# A helical minibinder on a fungal kinesin light chain

The binder covered a long, largely helical surface of a kinesin light chain from leotiomyceta, where aromatic and aliphatic patches lay among polar and charged side chains. The binder had 75 residues and met this surface with two helices.

Target sequence: MANLASTYWNQGRWKEAESLEVQVMETMKTVLGPDHPDTLTSMANLASTYRNQGRWKEAESLEVQVMETIKTVLGPDHPDTLTSMANLAFTWNSQGRDDKAFELMEQTGV

Starting binder: DDEDEDDEDEEEVDPLRAAARRYQRDLFEKVREFLKIIKKVKDKEDRRKLLSKVFNEFQKRNDKLQRLKFQIIIA

All structures here were computed, and every effect on binding came from calculation rather than experiment. Each mutant was built on the incumbent, the best design up to that point, and compared with it.

## 1. F28V and F70I

Binder F28, on helix 1, lay against target L82 and T108, while F70, on helix 2, touched target A2, E21, V24 and N45. With both replaced, predicted binding was about the same, and the starting design stayed. V28 kept only target L82 and I70 only N45. A new hydrogen bond from binder Q66 to the target's N45 backbone may have offset some of the lost packing.

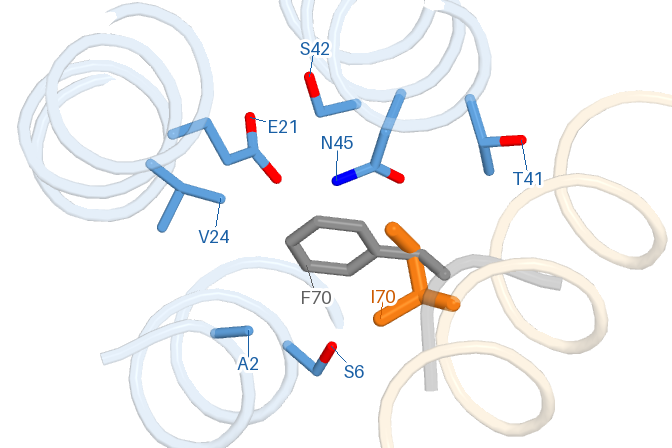
F70I near target A2, E21, V24 and N45, with the old side chain gray, the new one orange and target residues blue. Each close-up shows one of several predicted models, with close polar atoms joined by dashes; the discussion ignores those that don't recur across predictions.

## 2. L35M and F55K

On helix 1, L35 touched target M105 and V110; on helix 2, F55 rested on target A89, F90, N93 and M105. This mutant was a better predicted binder and became the incumbent. M35 reached target L82, A86, T108 and V110, while K55 lay against F90 and hydrogen-bonded to N93 and S94. Lysine's hydrocarbon stem and polar tip plausibly suited that mixed surface, but neither edit could be credited alone.

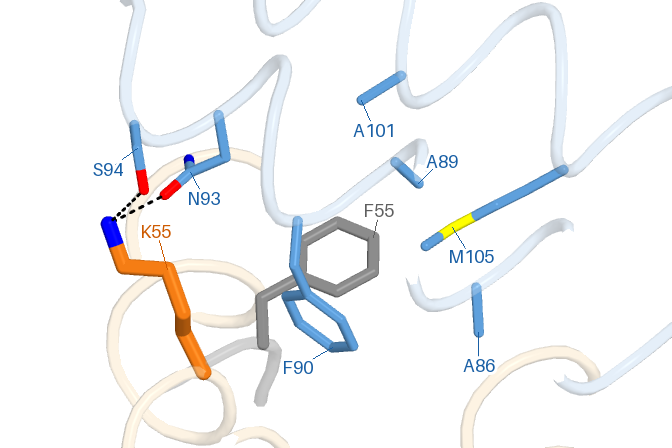
F55K beside target A89, F90, N93, S94 and M105.

## 3. N62S

Binder N62, on helix 2, made a hydrogen bond to target N87. The serine mutant outperformed the incumbent in silico and was carried forward. S62 kept the bond, and binder F70 picked up a contact with target A2. A shorter side chain may have let the helix settle more comfortably, though the contacts explained little.

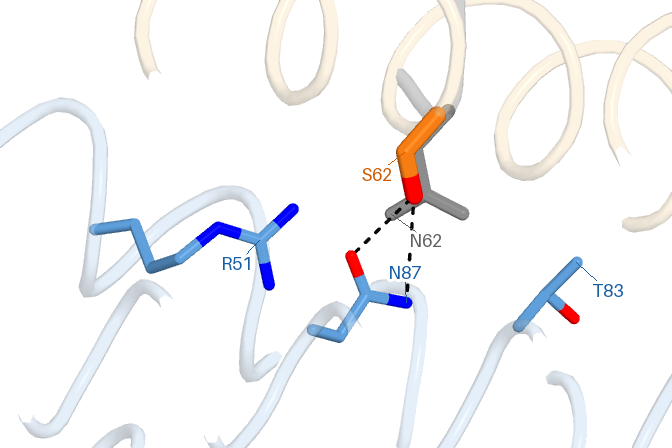
N62S near target R51, T83 and N87.

## 4. F28L

F28 now sat against target P79 and L82. With leucine there, the design was less likely to bind, by the model, and was dropped. L28 touched the same residues, but binder L27 lost target T83 and binder V31 lost target L82 and A86. The ring may have helped seat this stretch of helix 1.

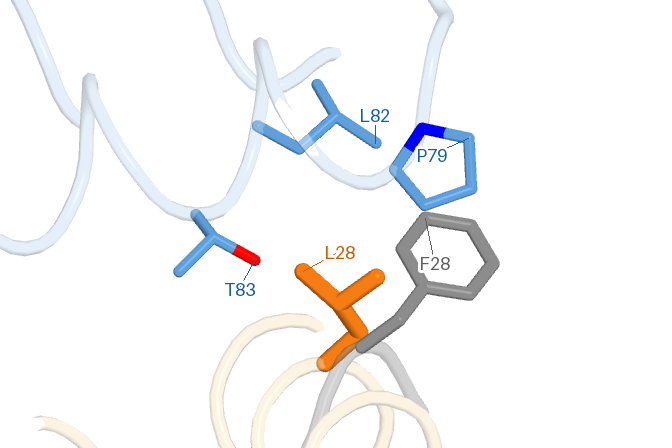
F28L beside target P79, L82 and T83.

## 5. L51N

L51, on helix 2, nestled among target F90, N93, F102 and M105. The asparagine mutant was expected to be a much weaker binder and was set aside. The pose shifted, and N51 hydrogen-bonded to target N93 and D98. Those bonds apparently could not repay the loss of nonpolar packing against the phenylalanines and methionine.

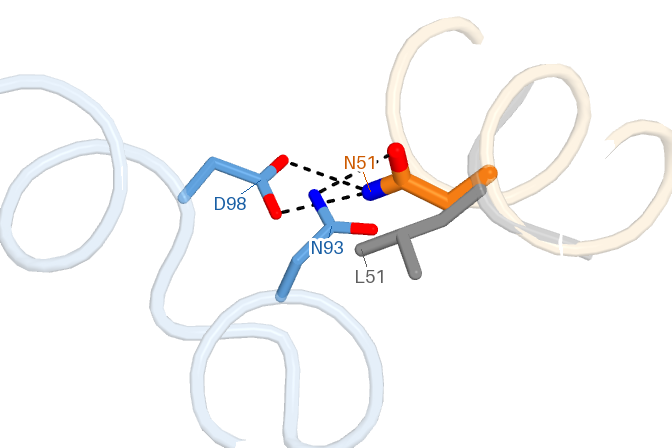
L51N near target N93 and D98, with the old binder laid onto the new pose.

## 6. F70K

F70 covered target A2, V24, S42 and N45. Putting lysine there gave a far poorer predicted binder, so phenylalanine stayed. K70 touched target S6 and N45 and formed a salt bridge with E21, but left A2 and V24; binder I73 also lost target M28. Since isoleucine had been tolerated in the first mutant, the likely problem was charge in a partly nonpolar site, more than loss of the ring.

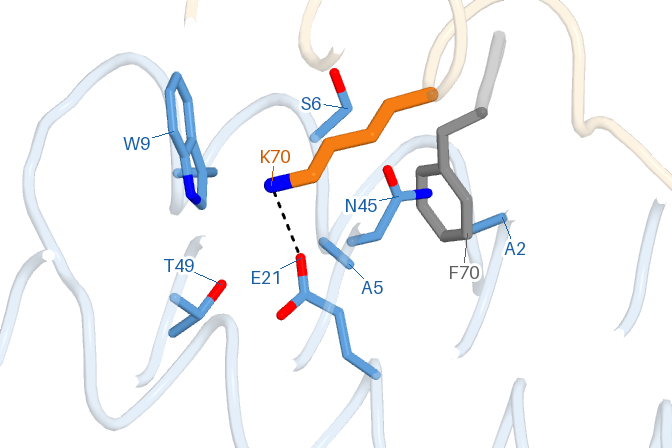
F70K among target A2, S6, E21 and N45.

## 7. K69E and F70V

Binder K69 formed a salt bridge with target D80, and its neighbor F70 lay on target A2, V24, S42 and N45. This mutant underperformed badly in silico and was discarded. It could not be placed reliably on the target. Glutamate might have repelled D80, and valine might have been too small, but the effects could not be separated.

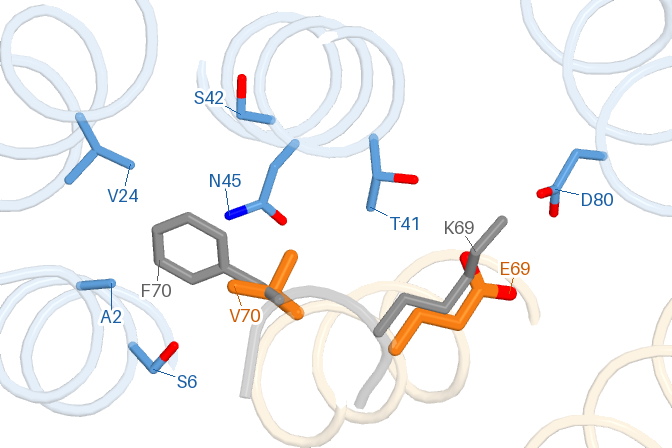
K69E and F70V, with target A2, V24, N45 and D80.

## 8. L51K and I73P

L51 occupied the target patch of F90, N93, F102 and M105, and I73, late in helix 2, touched target M28, D38 and T41. By the model, the mutant was far less likely to bind, and the incumbent stood. No trustworthy binding arrangement emerged. Burying a charge is costly and proline disrupts helices, so either edit could have been responsible.

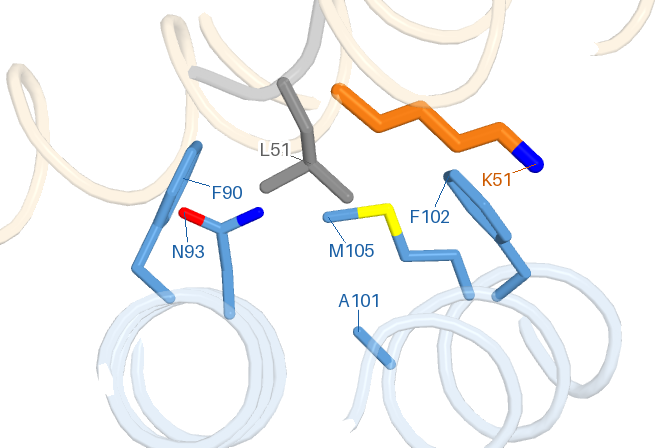
L51K near target F90, F102 and M105, with the mutant laid onto the earlier design's pose.

## 9. R48K

R48, on helix 2, leaned on target D98 and formed a salt bridge with it. Lysine left predicted binding essentially unchanged and was not adopted. K48 still touched D98 but lacked the salt bridge, which suggested that this ion pair contributed little.

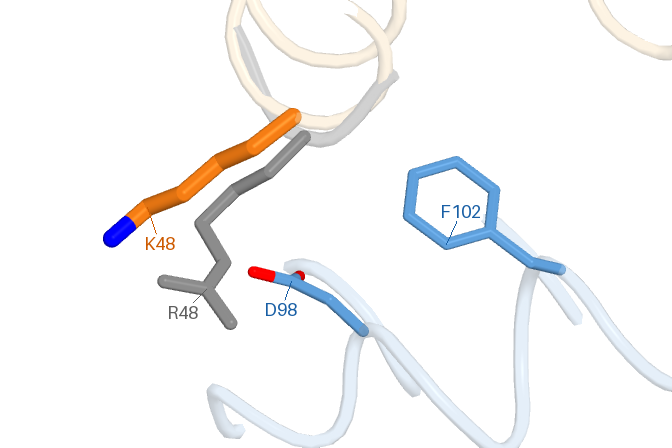
R48K beside target D98 and F102.

## 10. L51F

Here the leucine against target F90, N93, F102 and M105 became phenylalanine. The mutant was a far better predicted binder and took over as incumbent. F51 kept all of leucine's partners and added target A101. The larger ring probably filled this hydrophobic, aromatic patch more completely, consistent with the poor showing of asparagine.

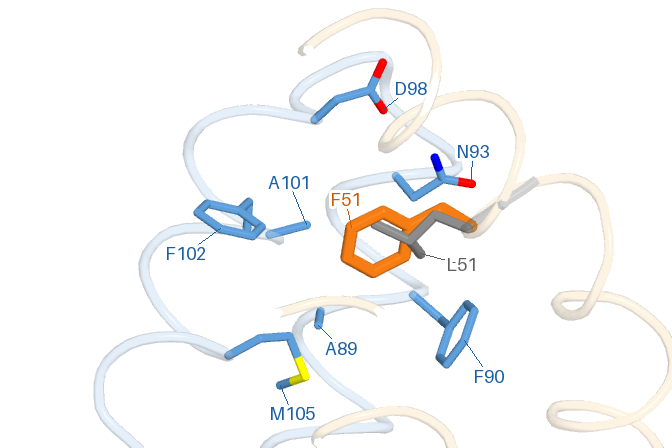
F51 replacing leucine (L51F) among target F90, N93, A101, F102 and M105.

## 11. M35Y

M35 by now touched target L82, M105, T108 and V110. The tyrosine mutant was expected to be a weaker binder, and methionine was retained. Y35 kept those partners and added hydrogen bonds to the target backbone at L82 and A86, while binder V31 lost target T83. The contacts did not clearly account for the result; perhaps the rigid ring fitted less easily than a flexible chain.

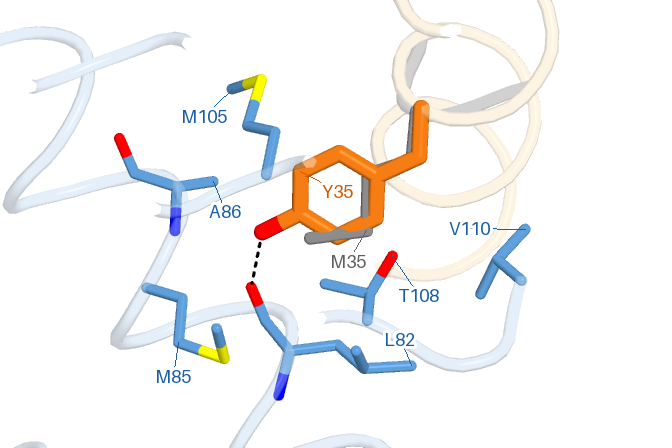
M35Y among target L82, A86, M105, T108 and V110.

## 12. F28V and Q59A

F28 rested on target P79 and L82, whereas Q59, on helix 2, only grazed target R51, W56, F90, T91 and S94. The mutant underperformed in silico and was not kept. V28 held only target P79, A59 had no lasting partner, and binder K55 lost its hydrogen bond to target S94. Thinner packing was a plausible cause, but F28V had been tolerated alongside F70I in the starting design, so the blame remained uncertain.

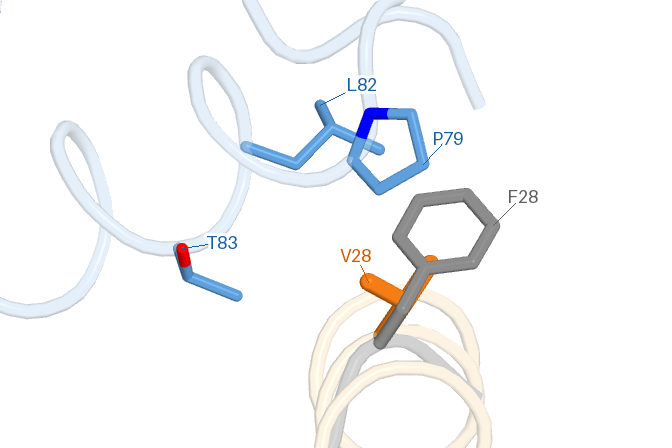
F28V beside target P79, L82 and T83.

## 13. Q24H and Q66N

Q24, on helix 1, hydrogen-bonded to target D80, and Q66, on helix 2, lay against target A44. Together the edits made a much poorer predicted binder, which was rejected. H24 kept the bond to D80, but N66 merely brushed target T41, A44 and N45. Binder D63 also lost its hydrogen bond to target N52. This mutant alone could not show which edit mattered more.

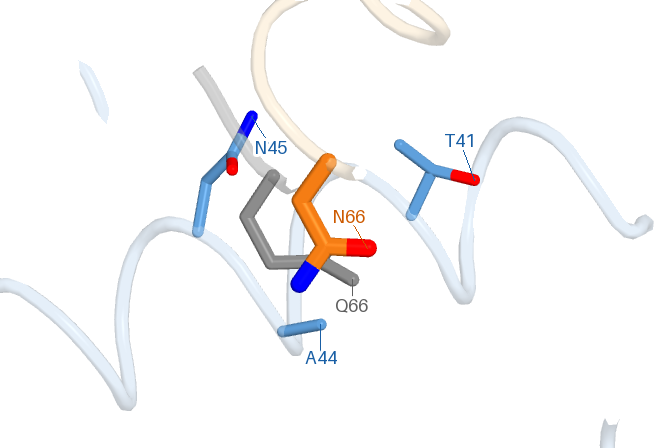
Q66N near target T41, A44 and N45.

## 14. Q66N

The glutamine resting on target A44 was next shortened on its own. The model made this mutant less likely to bind, so Q66 stayed. Again N66 only skimmed target T41, A44 and N45, and binder I73 lost target S42. Asparagine was probably too short to pack well. The penalty was smaller than in the previous mutant, implying that Q24H had added harm there despite keeping its hydrogen bond.

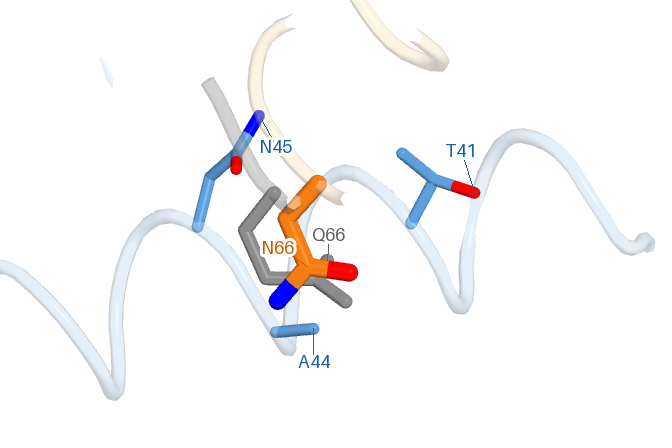
Q66N beside target T41, A44 and N45.

## 15. R47F and F70K

On helix 2, R47 lay against target F102, and F70 touched target E21, V24 and N45. This mutant was expected to be a far weaker binder and went no further. Its position on the target could not be predicted with confidence. F70K had already been very damaging alone, so it may have been sufficient, leaving the effect of R47F unknown.

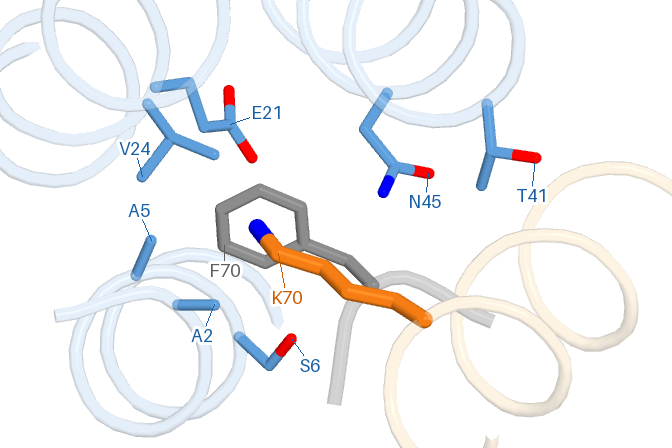
F70K near target A2, E21, V24 and N45.

## 16. D2E

D2, in the binder's acidic N-terminal loop, had no persistent contact with the target. The mutant performed about as well as the incumbent in silico and was not taken up. E2 likewise found no stable partner, so a swap that preserved charge presumably had little to act on.

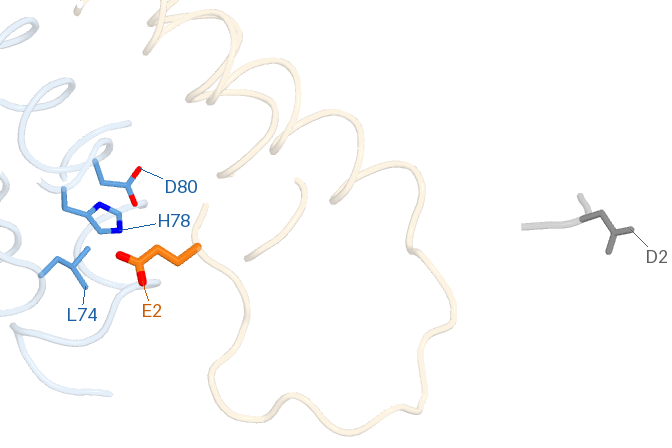
D2E and target L74, H78 and D80, with the old binder laid onto the new pose.

## 17. R32K

R32, on helix 1, rested on V110 at the target's C terminus. The lysine mutant was about as likely to bind, by the model, and arginine remained. K32 made only a glancing contact with V110, suggesting that little depended on this position's packing.

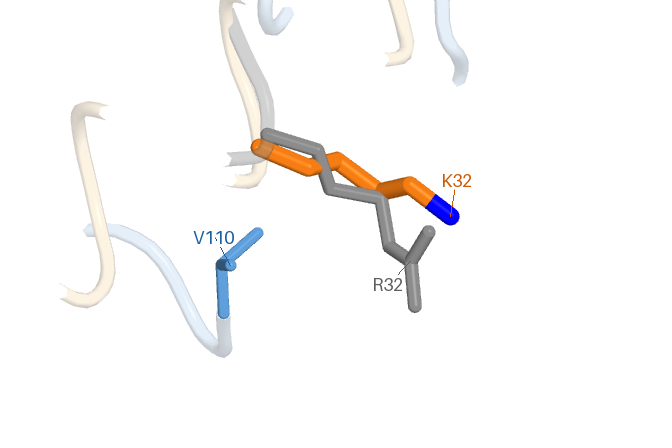
R32K beside target V110.

## 18. K55L

K55 lay along target F90 and hydrogen-bonded to N93 and S94. Leucine produced a far poorer predicted binder and was not carried forward. L55 packed against target A89, F90 and N93 but could not make lysine's hydrogen bonds, and binder L27 and V31 lost contacts around target T83 and A86. The site seemed to favor a polar tip, in keeping with the earlier gain when lysine replaced phenylalanine alongside L35M.

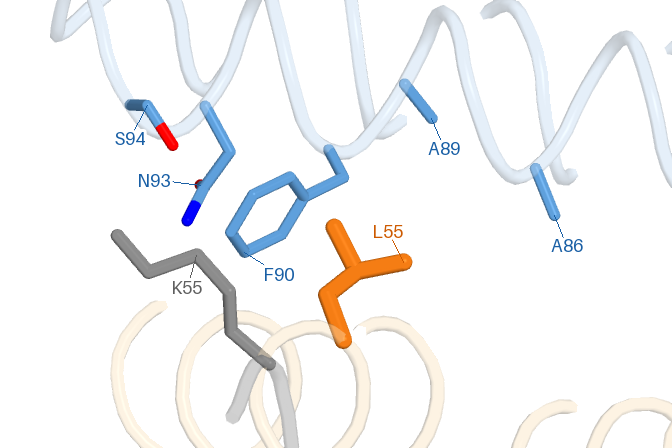
K55L beside target A89, F90, N93 and S94.

## What this target wants from a binder

The best design was mutant 10, carrying L35M, L51F, F55K and N62S. It was a far better predicted binder than the start, with a confidently modelled interface.

Final binder: DDEDEDDEDEEEVDPLRAAARRYQRDLFEKVREFMKIIKKVKDKEDRRKLFSKVKNEFQKRSDKLQRLKFQIIIA

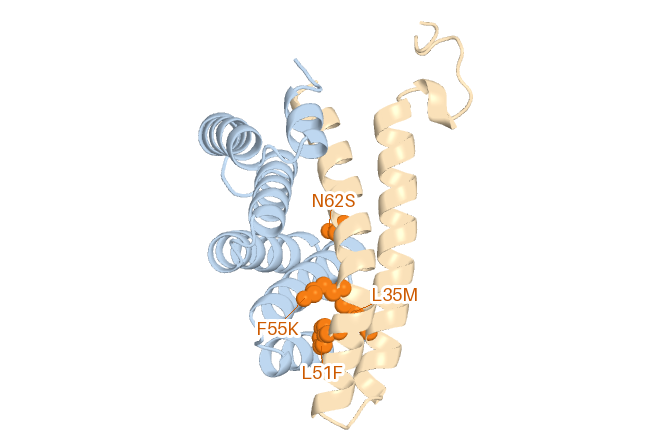
The whole final complex, with the target pale blue, the binder pale orange and side chains that differ from the start as orange spheres.

The predictions favored hydrophobic anchors at both ends of the site. Binder position 51 did best with phenylalanine against target F90, F102 and M105, a patch also covered by binder F34 and I38. At the other end, position 70 needed a nonpolar side chain near target V24 and N45, with binder I73 and I74 packing alongside. On helix 1, phenylalanine was preferred at 28, against target P79 and L82, and methionine over tyrosine at 35.

Along the way, the predictions favored polar side chains of the right length: lysine at 55 for target N93 and S94, serine at 62 for N87, and glutamine at 66 for A44. Glutamine also looked preferable to histidine at 24, facing target D80. Conservative swaps at binder positions 2, 32 and 48 made little difference.

The substitutions to avoid, on these predictions, were a polar residue at 51, lysine at 70, leucine at 55 and asparagine at 66. New hydrogen bonds or salt bridges did not compensate when they came at the expense of hydrophobic packing.